The target was the putative regulatory protein ENW42_05905 from an Armatimonadota bacterium.

Target sequence (possibly a single domain): MNVISVGFGNYVTCERIVAIISPDSSPIKRAVQEARKVGNLIDATQGRKTKSVVFTDDGRLVISGLGPETLAKRMNSEVAGADLE

Starting nanobody, numbered sequentially along the chain: QVQLQESGGGLVQPGGSLRLSCAASGDFDSILVMGWYRQSPGKQRELVATIIGDIVINHVYSVKGRFTISRENAKNAWYLQMNSLKPEDTGVYYCHAITDSFRASWGQGTQVTVSS

Backbone model:
């Protein structure tokens, strides 16, 4: 089971990630707003600008202040640079 | 809530094609995420393709250009078109959905076997 940091000590299991998407489109923005309203949102931004929305296979959304490219690089390096800590 | 049923699997020769269908019963219009996974014998289940809104994501490089996910709202369904099939594509294929109430649902799986 591999994890990546999504910022501020928050981690997401790589195997559960469905997508890492920029919050630029209206449907994605609406999904985030609705997830927050019903308590299905993990907010890993600590109030900073959201740059990524992470969809997981159980239906939870994670928002992160890290960009999608940054998170994707962390996923790709999880085998080669496991737990860069 | 939705319930999912796969169809379209079967035995096919290498180089052949199959189209998997995932039929959803219940509130199809509530589906936010539509997906296909597969599990080969002795391996972990892997995500193949996803639709979120209008965004299509292909997750497996070895099937790039051969597999296409699509949806047909009028039939309450989405599909995985699989072309140029190879023996390594053999496995059980599952459809997956997440609704706008953030509930996940899985189908029962349909077997795809690619062999001479």
């Amino acid at each position: 089971m591999n994890v990546i940091s999504v910022g501020f000590g928050n981690y997401v299991t790589c195997e559960r990630i469905v997508a890492i998407i920029s919050p630029d489109s209206s449907p994605i923005k609406r999904a985030v707003q609705e997830a927050r309203k019903v308590g299905n949102l993990i907010d890993a931004t600590q109030g900073r600008k959201t740059k990524s929305v992470v969809f997981t296979d159980d239906g939870r959304l994670v928002i992160s202040g890290l960009g999608p490219e940054t998170l994707a690089k962390r996923m790709n390096s999880e085998v080669a640079g496991a737990d860069l800590e | 809530q939705v319930q999912l049923q796969e169809s379209g699997g079967g035995l096919v020769q290498p180089g052949g094609s199959l189209r998997l269908s995932c039929a959803a019963s219940g509130d199809f219009d509530s589906i936010l995420v539509m997906g296909w996974y597969r599990q080969s014998p002795g391996k972990q289940r892997e995500l193949v393709a996803t639709i979120i809104g209008d965004i299509v994501i292909n997750h497996v490089y070895s099937v790039k250009g051969r597999f296409t996910i699509s949806r047909e709202n009028a039939k309450n369904a989405w599909y995985l078109q699989m072309n140029s099939l190879k023996p390594e594509d053999t496995g059980v294929y599952y459809c997956h959905a997440i609704t706008d109430s953030f509930r996940a649902s899985w189908g029962q799986g349909t077997q795809v076997t690619v062999s001479s």

However plausible they look, all the structures and binding effects here were computed, not measured.

Introducing F102→Y into the binder's CDR3 sharply decreased its predicted affinity. F102 had rested against the target's E34, A35, V38, N40, G59 and L61, whereas the tyrosine mutant could not be placed reliably. The added hydroxyl may have been too bulky or too polar for that partly hydrophobic patch.

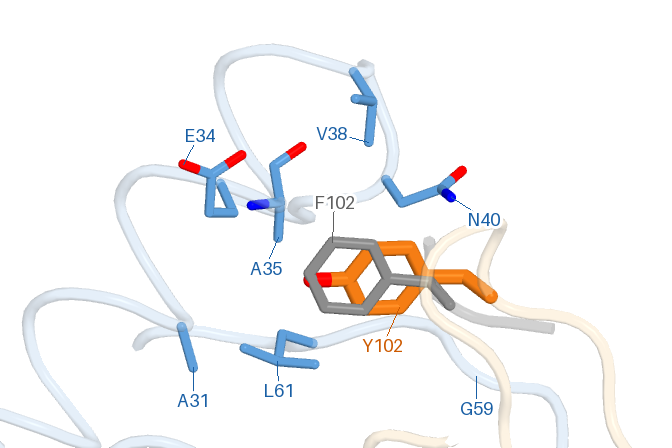
F102→Y near target E34, A35 and L61, with the old side chain gray, the new one orange and target residues blue. In every panel, a dashed line is a polar contact in that particular model; some don't hold up in repeat predictions, and the text doesn't count them.

Swapping in H96→N, also in CDR3, gave a much weaker binder by prediction. The histidine had lain against target D57 and hydrogen-bonded to its backbone. Asparagine can form hydrogen bonds too, but perhaps lacked the reach. Its model was too uncertain to tell.

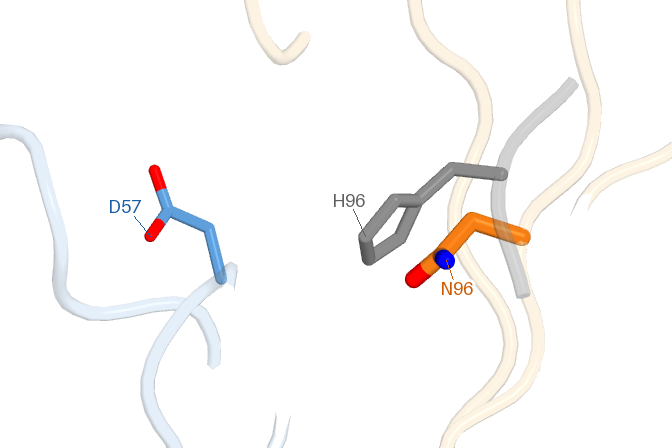
H96→N beside target D57.

In the modelled complex, the CDR3 mutant D100→L bound more favorably than the starting design and became the reference. Both side chains only grazed target E34, so no new contact explained the gain. Removing a negative charge near that glutamate may have eased repulsion.

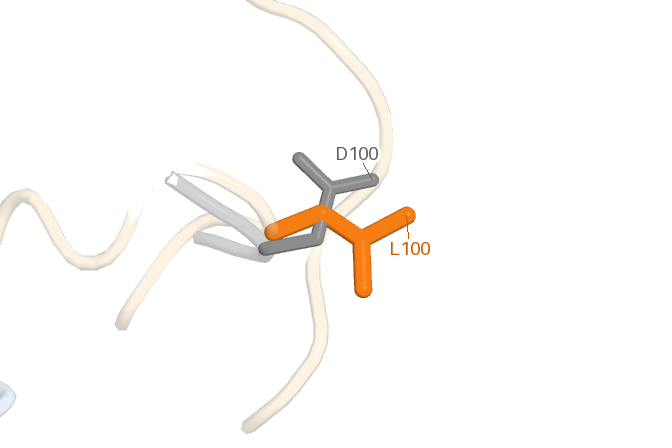
D100→L, with no target residue close enough to be drawn.

Given L32→V in CDR1, the binder was expected to bind far worse. Leucine and valine alike just brushed target A31 and F55. Elsewhere, binder L100 settled against target E34, while binder F102 lost target V38. These small shifts hardly accounted for the drop, though the shorter, β-branched valine might have altered the loop's shape.

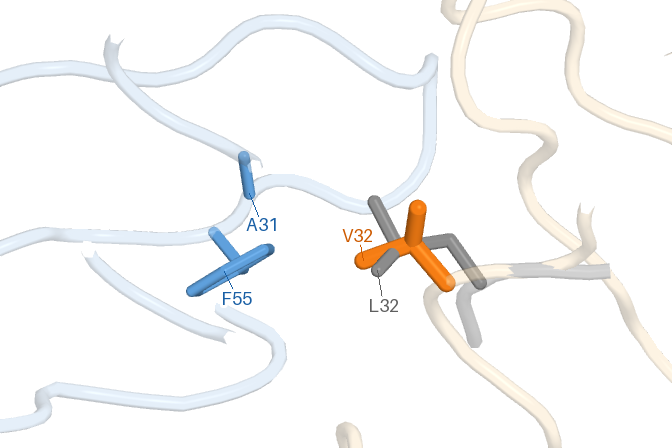
L32→V near target A31 and F55.

After G53→D in CDR2, the binder was predicted to hold the target more tightly, and this mutant became the reference. Glycine had made no lasting contact, while aspartate reached target P27 at the start of a helix. That extra contact probably helped, and a negative charge often suits a helix's amino end.

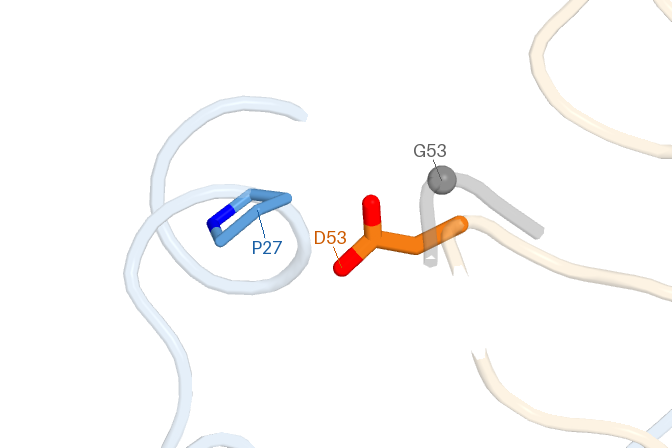
G53→D next to target P27.

Introducing H96→W greatly lowered the computed affinity. Tryptophan gave up both the contact with target D57 and the hydrogen bond to its backbone, leaning on target V18 instead. Binder T50 gained a hydrogen bond to the V18 backbone, and binder H59 and I52 gained contact with target V18 and A19, respectively. Apparently none of this made up for losing D57.

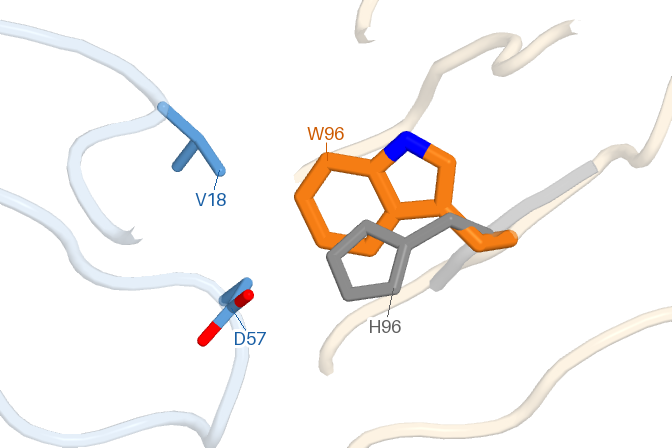
H96→W with target V18 and D57.

Swapping in I98→H in CDR3 left the binder much weaker in the prediction. Isoleucine had sat against D57 and G59 at a turn in the target, and no dependable arrangement emerged with histidine. A flat, polar ring was presumably a poor substitute for an aliphatic side chain there.

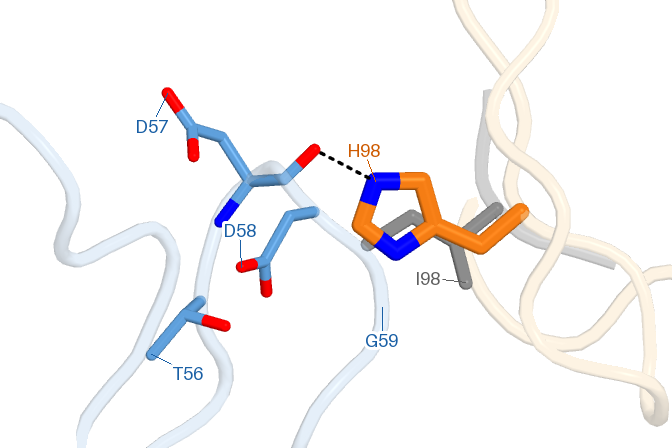
I98→H beside target T56, D57, D58 and G59.

Modelled on the reference that now carried L100 and D53, H96→N again bound far less favorably. Histidine's hydrogen bond and contact with target D57 gave way to another uncertain complex, so the substitutions gained elsewhere had not made H96 dispensable.

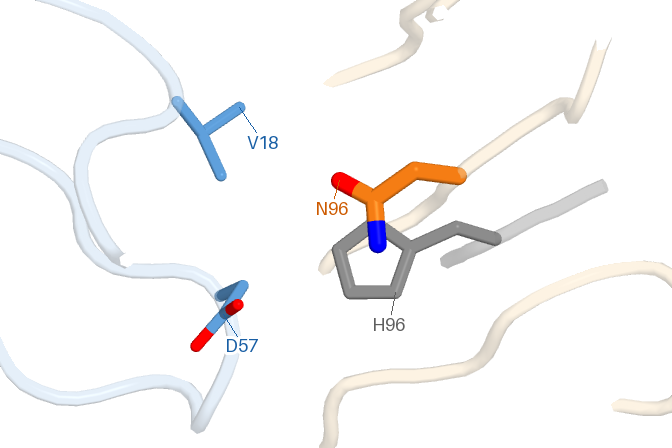
H96→N near target V18 and D57.

With A104→I in CDR3, the binder was expected to bind worse. Alanine had touched target D58, and isoleucine touched both D58 and G59. The broader contact brought no benefit, possibly because a bulky hydrophobic group crowded the turn or shielded the aspartate from water.

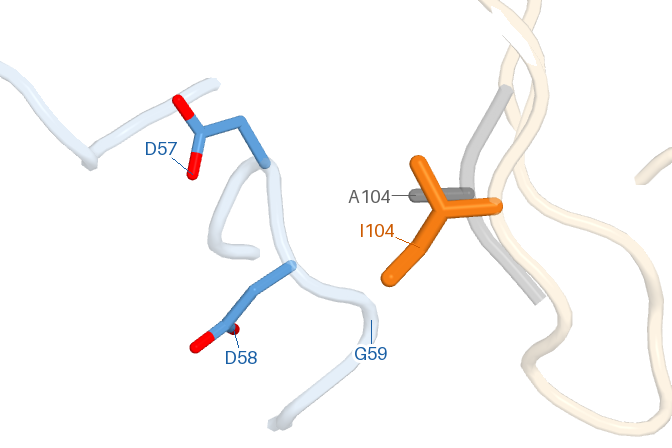
A104→I beside target D57, D58 and G59.

After F102→L, the binder's predicted grip was tighter, and this mutant took over as the reference. Leucine kept phenylalanine's contacts with target E34, A35 and L61 but let go of V38 and N40. Binder I52 gained target A19 and I28, and binder D53 formed a hydrogen bond to target S25. Meanwhile, binder I55 lost target I21, and binder I98 lost target D57. The smaller side chain may have let the nanobody reseat itself to CDR2's advantage.

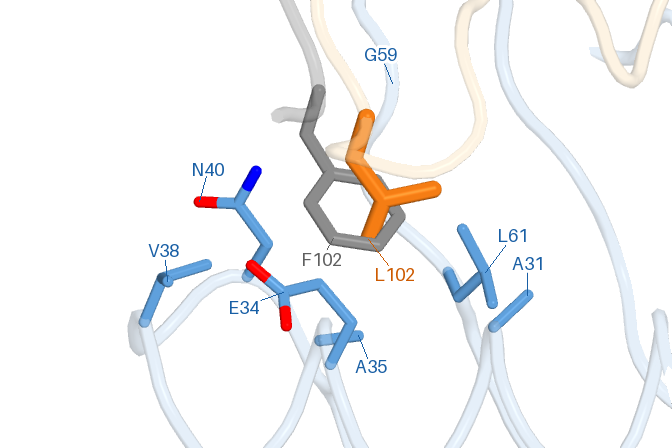
F102→L among target A31, E34, A35, V38, N40, G59 and L61.

Introducing I52→Y into CDR2 cut the predicted affinity steeply. Isoleucine had nestled among the target's hydrophobic A19, I21, I28 and F55. Tyrosine kept I21 and I28 and hydrogen-bonded to target S25, but binder D53 lost both its own bond to S25 and its contact with target P27. Although binder T50 picked up target V18, the large ring seemed to have spoiled the fit for itself and its neighbor.

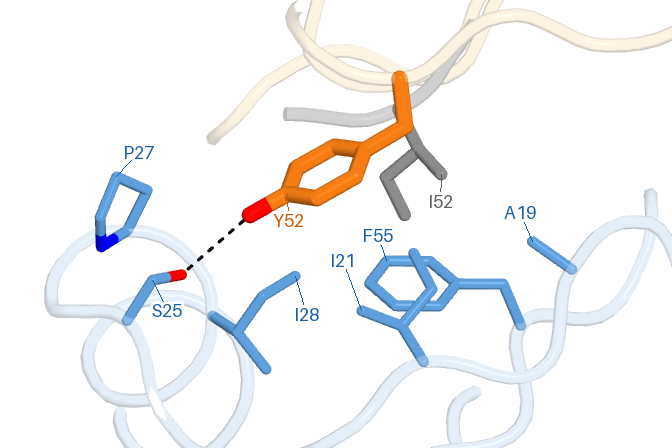
I52→Y among target A19, I21, S25, P27, I28 and F55.

Swapping in S101→Y in CDR3 produced a far weaker predicted binder. Serine and tyrosine each made only glancing contact with target E34, so the contacts offered no explanation.

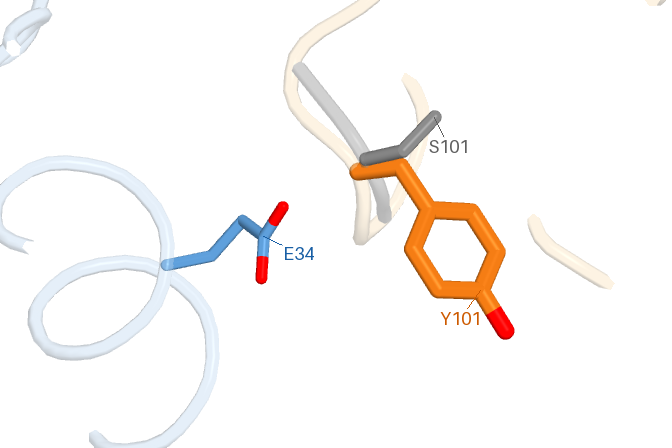
S101→Y near target E34.

In the computed complex, the L32→T mutant bound much less favorably than the reference. Leucine by now sat firmly against target F55, which threonine scarcely reached. Binder I55 and I98 regained target I21 and D57, respectively, but binder I52 lost target I28, D53 lost its bond to target S25, and L102 lost target E34. Since valine had also failed, short length or β-branching seemed a likelier problem than polarity alone.

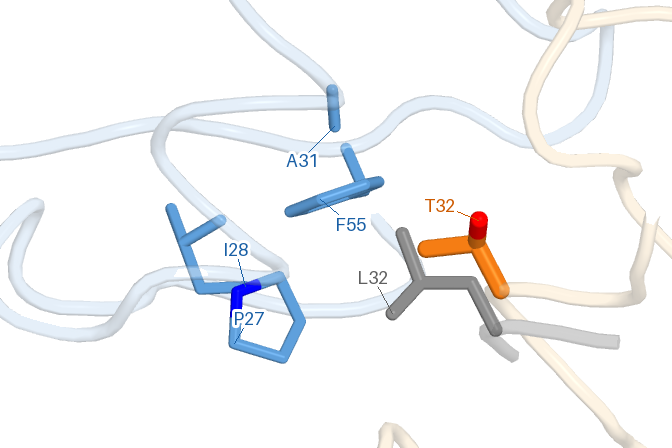
L32→T near target P27, I28, A31 and F55.

Given the reversion D53→G, the binder was expected to bind worse. Glycine offered neither the hydrogen bond to target S25 nor the contact with P27, and binder I55's return to target I21 did not compensate. The aspartate thus still appeared useful alongside L102.

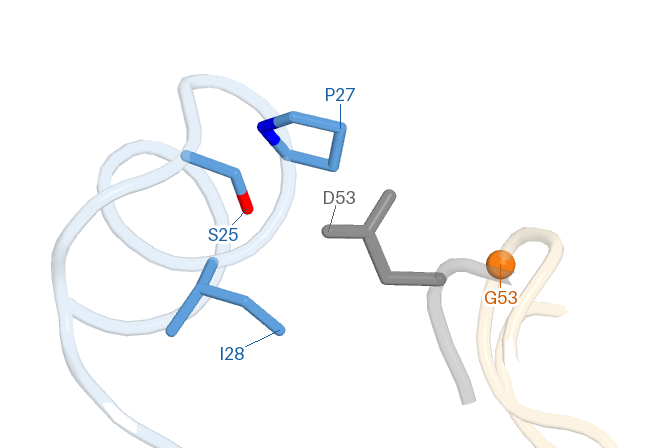
D53→G near target S25, P27 and I28.

After H96→A, the binder was predicted to hold on far more loosely. Alanine had no side-chain group to replace histidine's hydrogen bond to the backbone of target D57, and its complex could not be modelled with confidence. Together with asparagine and tryptophan, it suggested that both the size and the bonding geometry of histidine mattered.

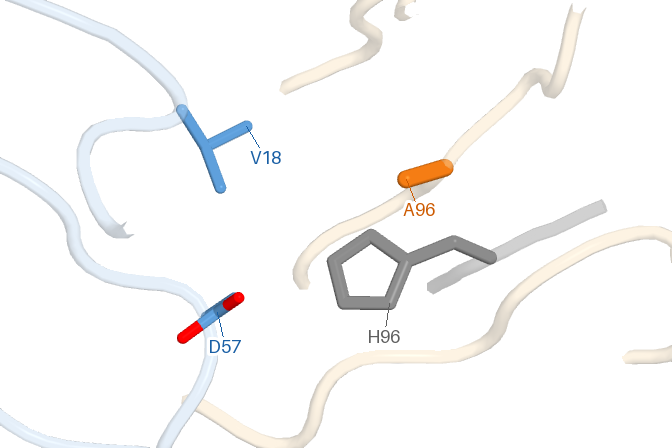
H96→A near target V18 and D57.

Introducing L102→I caused a large fall in computed affinity. Isoleucine kept leucine's contacts with target E34, A35 and L61 and even added A31 and G59, so lost contacts were not the explanation. Branching closer to the backbone may have strained CDR3 or fitted the patch awkwardly.

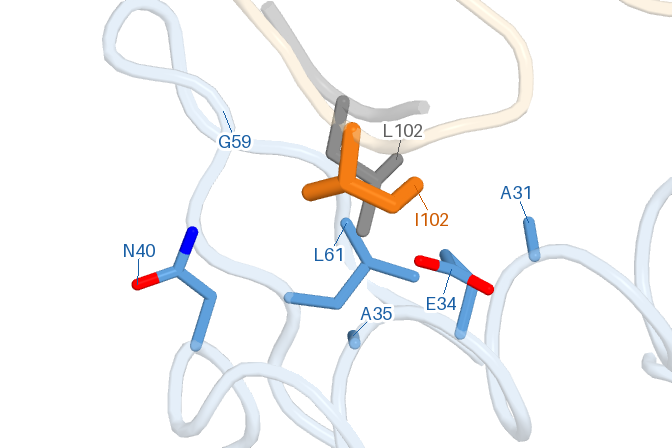
L102→I among target A31, E34, A35, G59 and L61.

Swapping in I98→L weakened the binder's predicted hold. Either isomer lay against target G59, but binder L102 traded target E34 for G59. The different branching perhaps nudged CDR3 away from the target's helix.

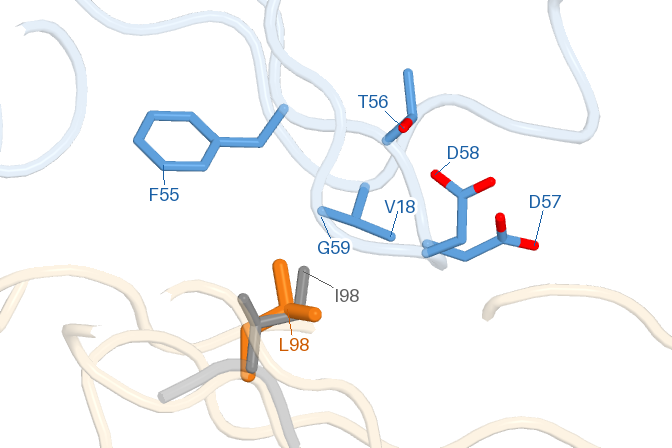
I98→L beside target F55, T56, D57, D58 and G59.

In the model, the I98→V mutant bound far less favorably than the reference. Valine retained the contact with target G59, leaving no obvious cause. Being one carbon shorter, it may have filled the space less well. With the histidine and leucine results, this pointed to a need for isoleucine's particular size and shape.

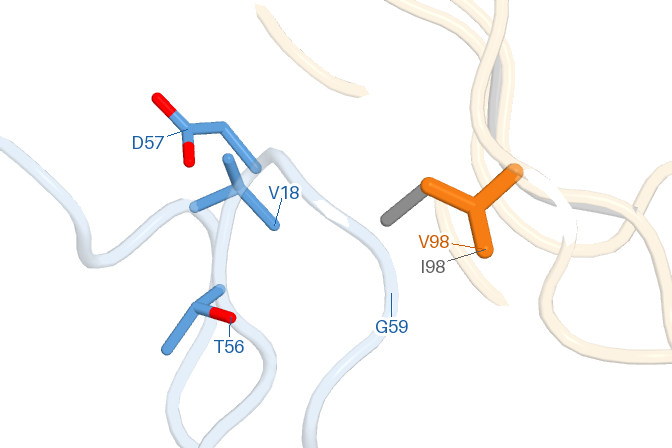
I98→V near target V18, T56, D57 and G59.

The best design overall combined G53→D, D100→L and F102→L. It was predicted to bind far better than the starting nanobody, with a confidently modelled interface.

Final sequence: QVQLQESGGGLVQPGGSLRLSCAASGDFDSILVMGWYRQSPGKQRELVATIIDDIVINHVYSVKGRFTISRENAKNAWYLQMNSLKPEDTGVYYCHAITLSLRASWGQGTQVTVSS

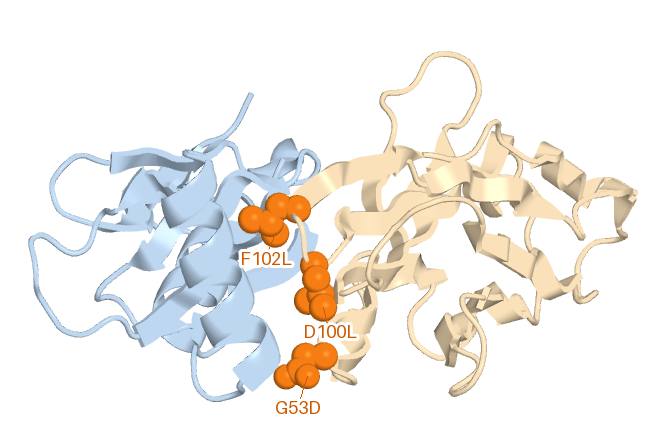
The whole final complex, with the target pale blue, the binder pale orange and side chains that differ from the start as orange spheres.

For this target, the predictions favored closely fitted aliphatic side chains supported by well-placed hydrogen bonds. On the target's hydrophobic face, that meant binder I52 against A19, I21, I28 and F55, and binder L32 against F55. Binder V33, L47 and I57 also lay on this face, and H59 bonded to the backbone of target V18, though none of these was varied. At the edge, binder D53 was preferred to glycine for reaching target S25 and P27.

Around the target's D57–G59 turn, the models favored binder H96 bonded to the D57 backbone, I98 against G59 and a small alanine at 104 against D58, with framework W106 also touching D57. The target's E34, A35 and L61 were best served by leucine at binder position 102, and nearby position 100 did better with leucine than with aspartate.

The predictions argued against tyrosine at binder positions 52, 101 and 102, short β-branched residues at 32, extra bulk at 104, and every replacement tried for H96 or I98. Even exchanging leucine and isoleucine was costly at 98 and 102, and touching more of the target was no guarantee of better predicted binding.